# Editing a minibinder against a bacterial RidA family protein

The target was a RidA family protein from bacteria.

Target sequence: MASTHKVPDILNVVKSSAPYSQVVQHENMLYVSGITGMDYEKGKLAGSDFESQARQAFVNISKILIECGSHMSKVIKTTVFLCDAENFDEMNNLYKEYFPKNPPARSTPIVGLPIDTLHISIECVAYID

Starting binder sequence: MLTQEERDFIDYFGAYARQFLRAFAEYVRNPGSEDGLRDLERMRSLLELMELVVRYYLRSQRR

The predicted pose of the binder on its target:
């Protein structure tokens, strides 16, 4: 009986000394911490603008899910943290681009993020078949 | 009858591929413009997603 969670190995993701796991697996469920528009190959944000960060965040989510044996089509819930309500419509257009079929349940709060250059952070829950 | 994995592949890859072709068509209308640069970035992102969908589907076939 496995009652503890696992932390999948996603070594291609930015190393962080922060006290949390980027991904936790429990049974067939994946719980993914907030993903930003970080370009991990360059070691910096993909751009200073909202669109560059949002596109990169969705791509990062897809890469993490693939490394964990899942996929965007298996995402059941997202929370999309926005810093500025002016980006809501653009976020919706991008969201449809990256979740074109059977989109996840979603909350989209306007919040402050701990690093002021961030425009967006996305957390999600997905499953593994 | 399609399996769930076959359905997911068709739905996601198909949607990304259609969006890619639309972005390319828009690029061709205004290459070298600010809009054209945005279309190229969109095309790049969609190519990454299409590759990831294929990779996922191949793994789901368990080799």
């Amino acid at each position: 009986m496995a009652s503890t969670h696992k932390v999948p190995d996603i070594l291609n993701v930015v190393k962080s000394s922060a006290p949390y796991s980027q991904v936790v697996q429990h049974e067939n469920m994946l719980y993914v911490s907030g993903i930003t528009g970080m370009d991990y190959e360059k070691g910096k944000l993909a751009g200073s603008d909202f669109e560059s960060q949002a596109r990169q965040a969705f791509v990062n989510i897809s890469k993490i899910l693939i490394e964990c044996g899942s996929h965007m089509s298996k995402v059941i819930k997202t929370t999309v943290f926005l810093c500025d309500a002016e980006n809501f419509d653009e976020m919706n257009n991008l969201y449809k681009e990256y979740f074109p079929k059977n989109p996840p349940a979603r909350s989209t709060p306007i919040v402050g993020l701990p690093i002021d250059t961030l425009h967006i952070s996305i957390e999600c829950v997905a499953y593994i078949d | 009858m399609l399996t769930q994995e076959e359905r997911d592949f068709i739905d996601y890859f198909g949607a990304y591929a259609r969006q890619f072709l639309r972005a390319f068509a828009e690029y061709v209308r205004n290459p070298g413009s600010e809009d054209g640069l945005r279309d190229l970035e969109r095309m790049r992102s969609l190519l990454e997603l299409m590759e990831l969908v294929v990779r996922y589907y191949l793994r789901s076939q368990r080799r």

Every structure and binding effect described here was predicted by computer rather than measured.

## Round 1

The first edit was Leu52His, in the binder's second helix, where leucine lay against target Ser62, Lys63 and Ile66. Predicted affinity rose, and this variant became the parent, the design on which further edits were made.

Histidine kept those neighbours and added a hydrogen bond to target Ser62. Its ring probably suited this partly polar patch by offering both packing surface and a bonding partner. Elsewhere, binder Arg55 reached target Ile66 and binder Tyr56 bonded to target Asp129, while binder Glu5 lost its salt bridge to target Lys74.

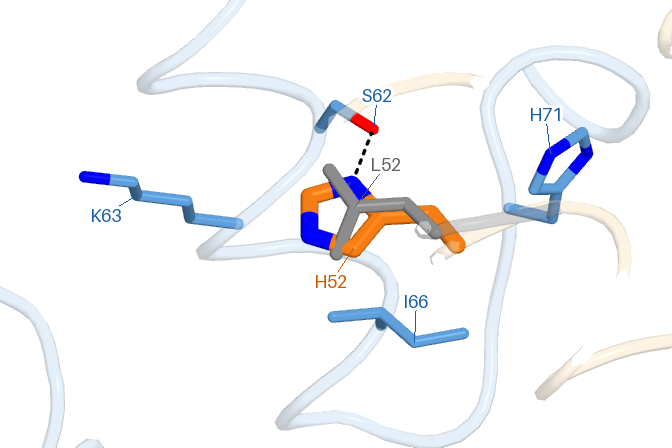
Leu52His beside target Ser62, Lys63 and Ile66, with the old side chain in gray, the new one in orange and target residues in blue. The close-ups each come from a single predicted structure, whose polar contacts are dashed; the description keeps to bonds found in a majority of the models.

## Round 2

Tyr12Leu, Arg42Gln and His52Ala came together. Tyr12, in the binder's first helix, nestled among target His71, Met72, Ser73, Pro100 and Lys101 and hydrogen-bonded to the Lys101 backbone. In the second helix, Arg42 formed a salt bridge with target Glu97 beside the like-charged target Arg55, and His52 bonded to target Ser62. The result was a far poorer predicted binder than the parent.

Leucine reached only target His71 and Pro100, and alanine only target Ile66, while glutamine hydrogen-bonded to Glu97. Removing the two rings and their hydrogen bonds was the likely cost, though the edits' shares could not be separated.

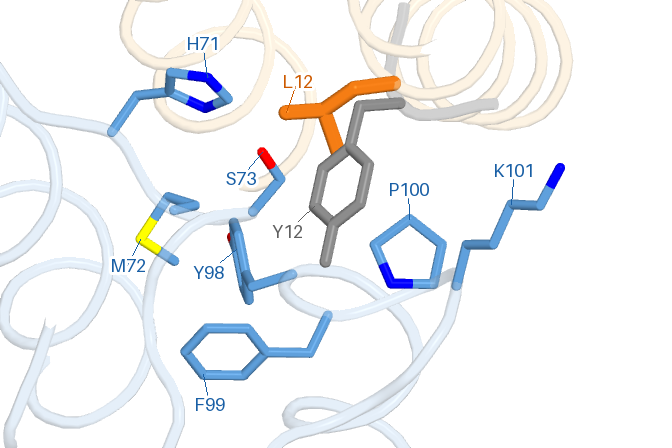
Tyr12Leu among target His71, Met72, Ser73, Pro100 and Lys101.

## Round 3

This round combined Tyr16Glu, Arg42Tyr and Leu46Lys. In the parent, first-helix Tyr16 rested on target Tyr98 and Pro100 and bonded to the Tyr98 backbone. Binder Arg42 paired with target Glu97, which binder Leu46 only grazed. Predicted affinity fell.

The binder shifted on the target. Its Glu16 bonded to target His71, its Tyr42 bonded to the target Glu97 backbone, and its Lys46 met target Tyr98. These contacts apparently did not make up for the Tyr16 ring, although the shift made any single cause uncertain.

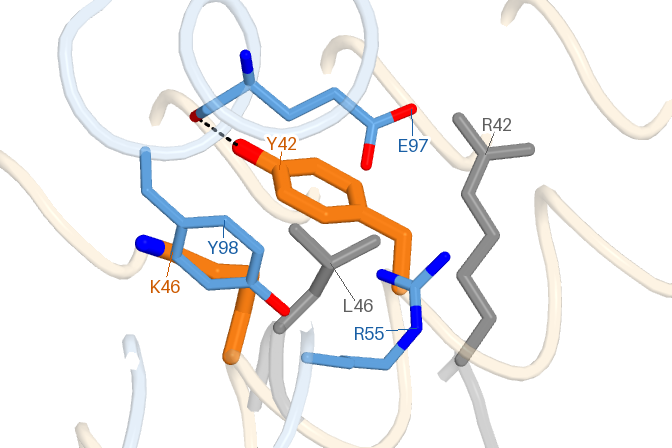
Arg42Tyr and Leu46Lys with target Arg55, Glu97 and Tyr98.

## Round 4

Ser45Val, in the second helix, replaced a serine that hydrogen-bonded to target Tyr98. The variant was inferior to the parent by the score.

Valine touched target Val59 and Tyr98 but had no hydroxyl to bond with. In this parent, the added nonpolar contact seemingly did not repay the lost bond.

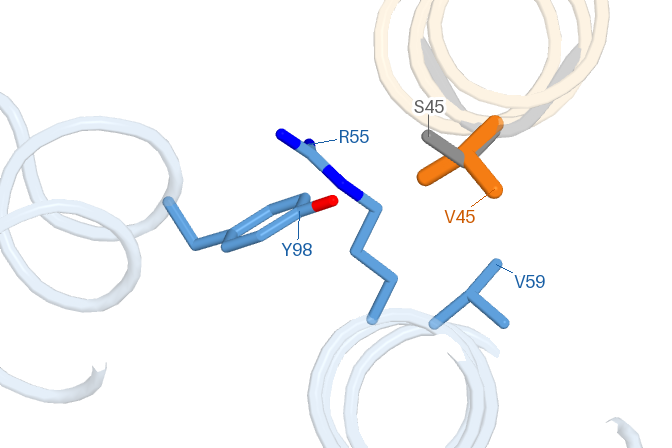
Ser45Val near target Arg55, Val59 and Tyr98.

## Round 5

Tyr12Ala was tried alone, at the tyrosine spanning the target's His71–Ser73 stretch and Pro100–Lys101 loop. Predicted affinity dropped steeply.

The variant could not be placed reliably on the target, so its contacts were unknown. This lone edit showed that the modelled interface depended on binder Tyr12, presumably for its broad ring and its bond to the target backbone.

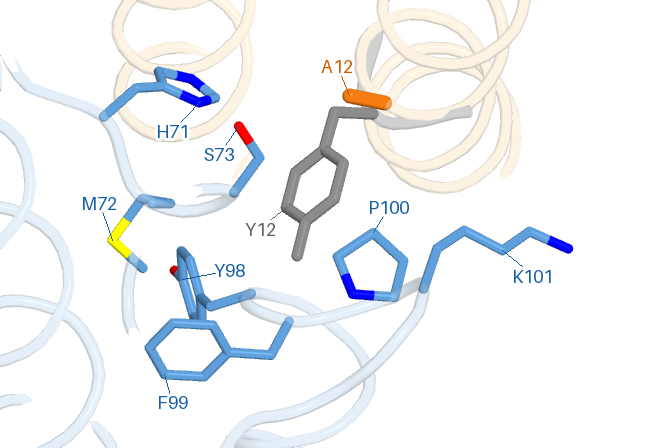
Tyr12Ala overlaid on the parent's pose, with target His71, Met72, Ser73, Pro100 and Lys101.

## Round 6

Next came Tyr16Ile, Arg42Asn and Val53Thr. Binder Tyr16 had covered target Tyr98 and Pro100, Arg42 had met target Arg55 and Glu97, and second-helix Val53 had brushed target His71. By the score, this design was far inferior.

Threonine gained a hydrogen bond to His71, but isoleucine only skimmed Glu97 and asparagine found no lasting partner. Binder Tyr12 also lost its bond to the target backbone. A short, branched residue at position 16 may have left the first helix poorly supported, though that edit was not isolated.

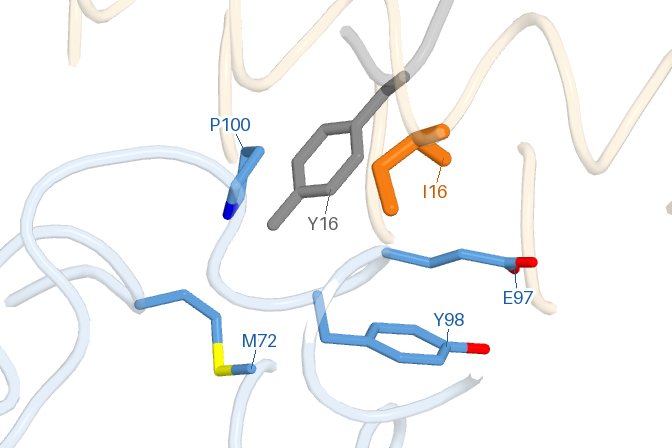
Tyr16Ile with target Met72, Glu97, Tyr98 and Pro100.

## Round 7

The edits were Ala15Trp, Arg38Leu and His52Lys. First-helix Ala15 sat against target Pro100, second-helix Arg38 hardly reached target Glu51, and His52 occupied the target's Ser62, Lys63 and Ile66 patch. A much poorer predicted binder resulted.

No dependable arrangement of the complex emerged, so contacts could not explain the loss. Tryptophan may have been too bulky for the alanine's space, or the new lysine may have been repelled by target Lys63.

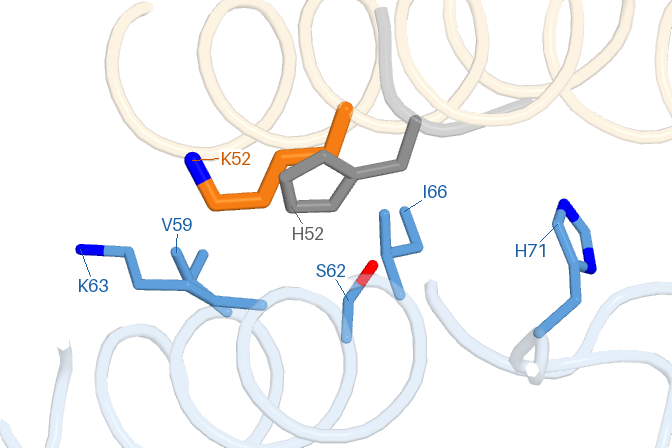
His52Lys beside target Ser62, Lys63 and Ile66.

## Round 8

Arg42Glu, Arg44Gln and Val53Ala all lay in the second helix. Arg42 contacted target Arg55 and Glu97, whereas Arg44 and Val53 made only glancing contact with target Gln56 and His71, respectively. Against the parent, predicted affinity declined.

Binder Glu42 formed a salt bridge with target Arg55 but now faced the like charge of Glu97, exchanging one repulsion for another. The glutamine held no steady contact, the alanine stayed marginal, and binder Tyr56 lost its bond to target Asp129. No one change stood out as the cause.

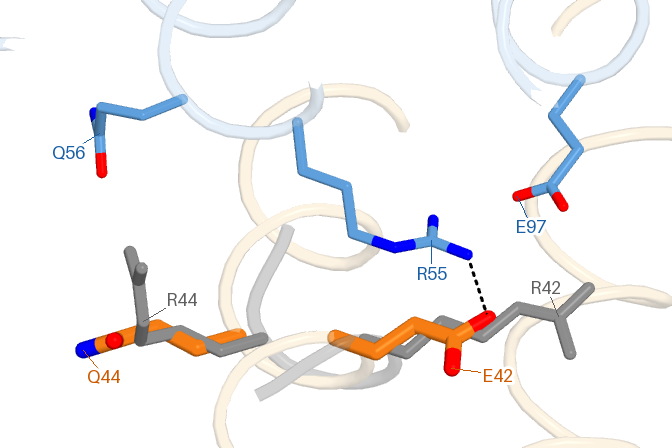
Arg42Glu and Arg44Gln with target Arg55, Gln56 and Glu97.

## Round 9

Gln19Tyr, His52Ile and Tyr56Arg were made together. First-helix Gln19 bonded to the target Glu97 backbone, and His52 to target Ser62. Tyr56, late in the second helix, lay along target Ile66, Ser70, His71 and Lys74 and bonded to Asp129. The variant proved far inferior by the score.

Its position on the target was too uncertain to read contacts from. Losing the histidine's hydrogen bond and bringing a positive charge near target Lys74 were plausible causes, but remained conjecture.

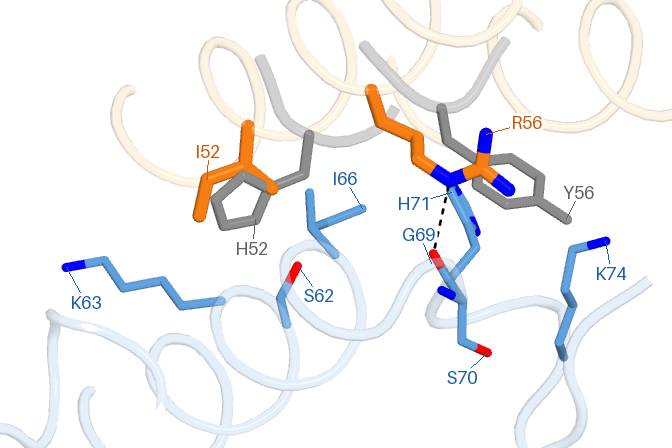
Tyr56Arg and His52Ile with target Ser62, Ile66, His71 and Lys74.

## Round 10

This round combined Gln19His with the second-helix edits Glu41Phe and Arg55Lys. Binder Gln19 bonded to the target Glu97 backbone, binder Glu41 had no stable partner, and binder Arg55 touched target Ile66 and paired with target Glu67. The variant was a better predicted binder and became the parent.

Phenylalanine settled against target Ala46, Ser52 and Arg55. Binder His19 and Lys55 still touched target Glu97 and Ile66, respectively, without the earlier polar bonds. The fresh surface covered by the aromatic ring was the likeliest benefit, although Glu41Phe was never tested alone.

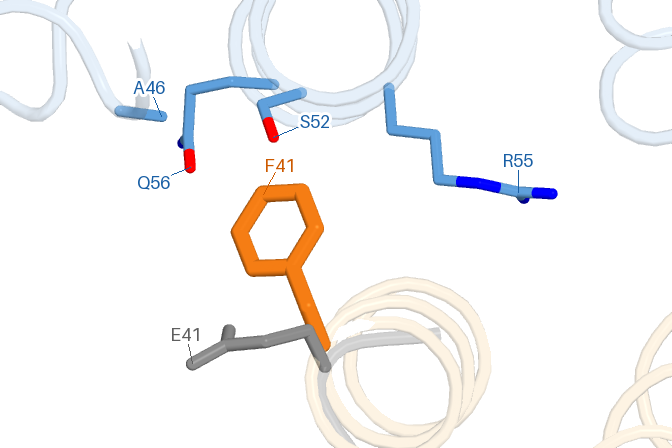
Glu41Phe with target Ala46, Ser52, Arg55 and Gln56.

## Round 11

Ser45Val was tried on the new parent, whose serine still bonded to target Tyr98. Predicted affinity was essentially unchanged, and the parent was kept.

Valine again contacted target Val59 and Tyr98. Taken with round 4, this suggested that the cost of trading the hydrogen bond for packing depended on the rest of the binder. Neither setting gave a gain.

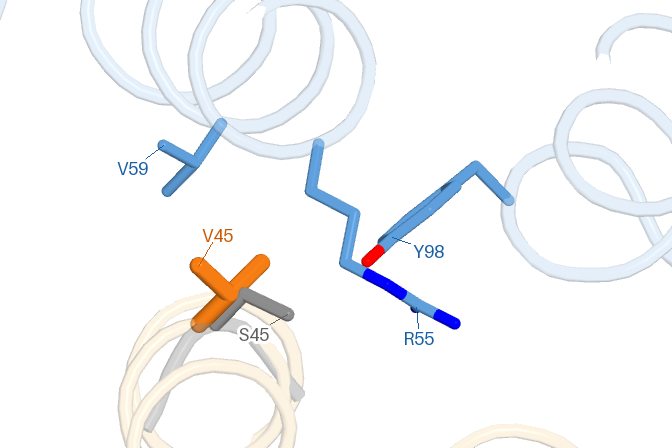
Ser45Val beside target Arg55, Val59 and Tyr98.

## Round 12

The edits were Gln4Glu, Glu26Ser and Leu49Met. First-helix Gln4 and Glu26 had no persistent target contact, while second-helix Leu49 sat among target Val59, Ser62, Met72 and Tyr98. This design was superior by the score and took over as parent.

Methionine kept the same neighbours, and the other two positions stayed off the interface. Salt bridges rearranged: binder Asp8 left target Lys74 to join binder Asp11 in pairing with target Lys101, and binder Arg42 switched from target Glu97 to Glu51. Flexible methionine may have fitted the mostly nonpolar patch better, but the contacts did not settle which edit helped.

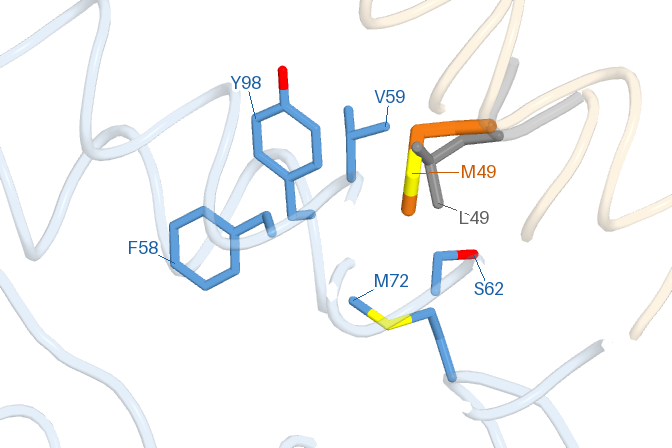
Leu49Met among target Phe58, Val59, Ser62, Met72 and Tyr98.

## Round 13

Asp8Pro, Leu46Ile and Glu48Asp followed. First-helix Asp8 paired with target Lys101. In the second helix, Leu46 now leaned on target Glu97 and Tyr98, and Glu48 touched target Val59 while pairing with target Lys63. Predicted affinity went down.

Proline made no lasting contact, isoleucine only brushed the target, and the shorter aspartate kept Val59 but lost the Lys63 salt bridge. Binder Asp11 also lost its pairing with Lys101. Weaker charge pairing probably contributed, as might proline's tendency to disturb helices.

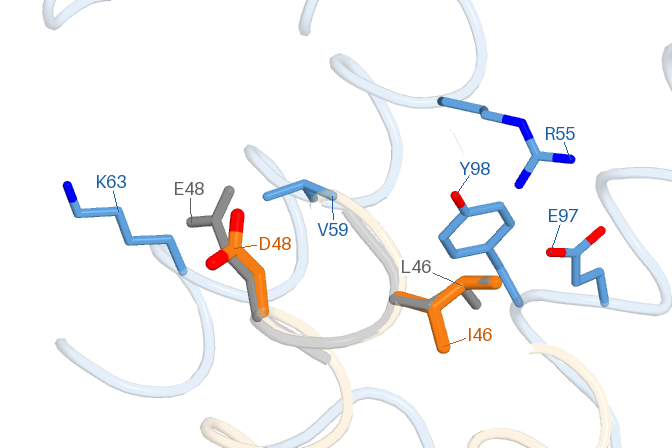
Leu46Ile and Glu48Asp with target Val59, Lys63, Glu97 and Tyr98.

## Round 14

This round brought Arg7Glu, Arg38Lys and Tyr56Asp. The two binder arginines lightly touched target Lys101 and Glu51, respectively, and Tyr56 rested against target Ser70, His71 and Lys74. The variant was about level with the parent by the score and was not carried forward.

Binder Glu7 and Lys38 had no steady partners. Asp56 kept contact with target His71 and formed a salt bridge with target Lys74, while binder Arg59 gained a bond to the target Gly69 backbone. These polar gains may have offset the missing ring.

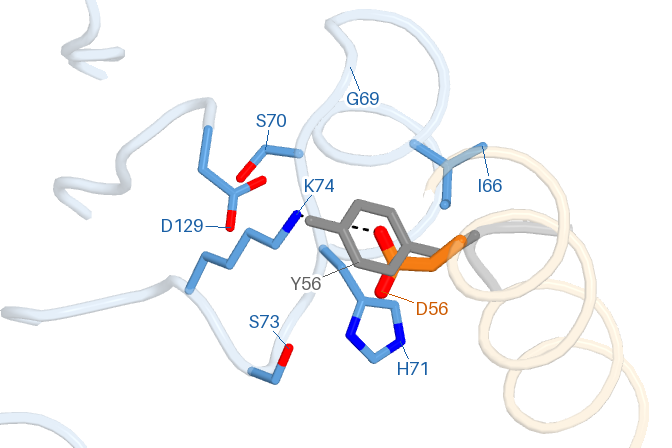
Tyr56Asp near target Gly69, Ser70, His71 and Lys74.

## Round 15

Arg63Lys changed the binder's last residue, in a loop, which hydrogen-bonded to the backbone of target Asp129. Predicted affinity held about steady, and the parent stayed.

Lysine only grazed Asp129, suggesting that this peripheral bond contributed little.

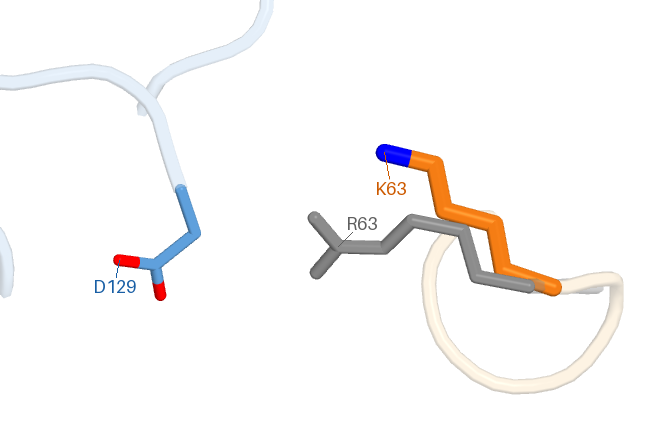
Arg63Lys beside target Asp129.

## Round 16

Asp8Gln, Asp11Asn and Glu48Arg altered three acidic binder residues. Both aspartates had paired with target Lys101, and the glutamate with target Lys63. The outcome was a poorer predicted binder.

Glutamine scarcely reached target Ser73 and Lys74, and asparagine touched Lys101 without a salt bridge. Arginine stayed against target Val59 and paired with target Glu41, while binder Ser45 lost its bond to target Tyr98. The new pairing apparently could not replace those with the target's lysines.

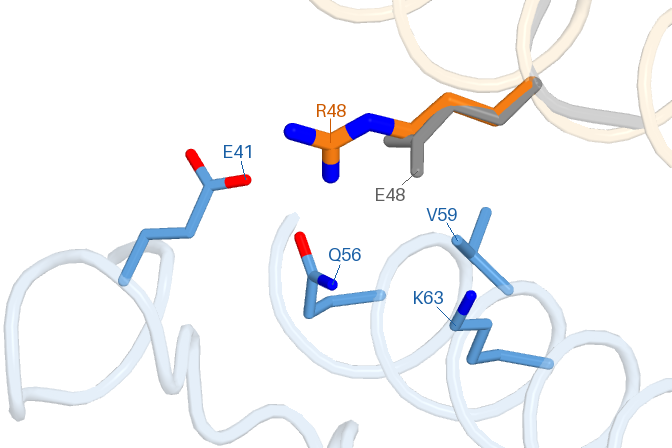
Glu48Arg with target Glu41, Gln56, Val59 and Lys63.

## What this target wants from a binder

The best design came from round 12 and was a far better predicted binder than the start, with a confidently modelled interface. It carried Gln4Glu, Gln19His, Glu26Ser, Glu41Phe, Leu49Met, Leu52His and Arg55Lys.

Final binder sequence: MLTEEERDFIDYFGAYARHFLRAFASYVRNPGSEDGLRDLFRMRSLLEMMEHVVKYYLRSQRR

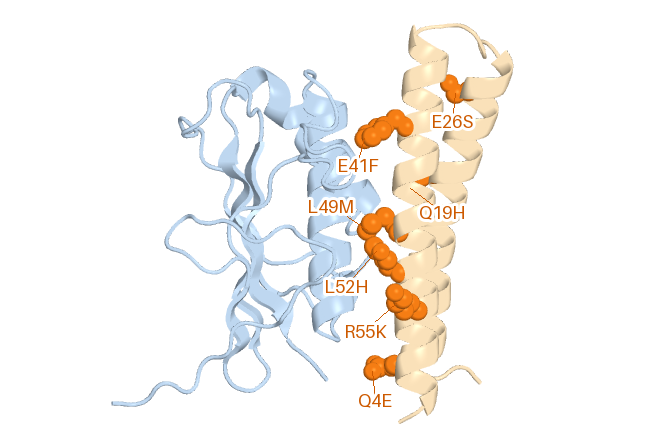
The final complex, with the target in pale blue, the binder in pale orange and side chains that differ from the start as orange spheres.

On the binder's first helix, the predictions favored tyrosines at positions 12 and 16, which lay against target Pro100 and bonded to the nearby backbone. The evidence was direct for Tyr12 and came from combined edits for Tyr16. On the second helix, they favored histidine at 52, which both covered the target helix and bonded to its Ser62. Phenylalanine at 41 and methionine at 49 supplied nonpolar contact in improved designs, though each arrived with other edits.

Around this core, the predictions favored acidic residues at binder positions 8 and 11 facing target Lys101, and glutamate at 48 reaching target Lys63. Serine at 45 was never bettered, and every design that replaced Arg42 fared worse, always alongside other edits. Position 56 tolerated aspartate, and position 63 tolerated lysine.

The predictions argued against shrinking the rings at binder positions 12, 16 and 52, or removing the acids that met the target's lysines. More tentatively, they disfavored bulk at 15 and positive charge at 48, 52 or 56.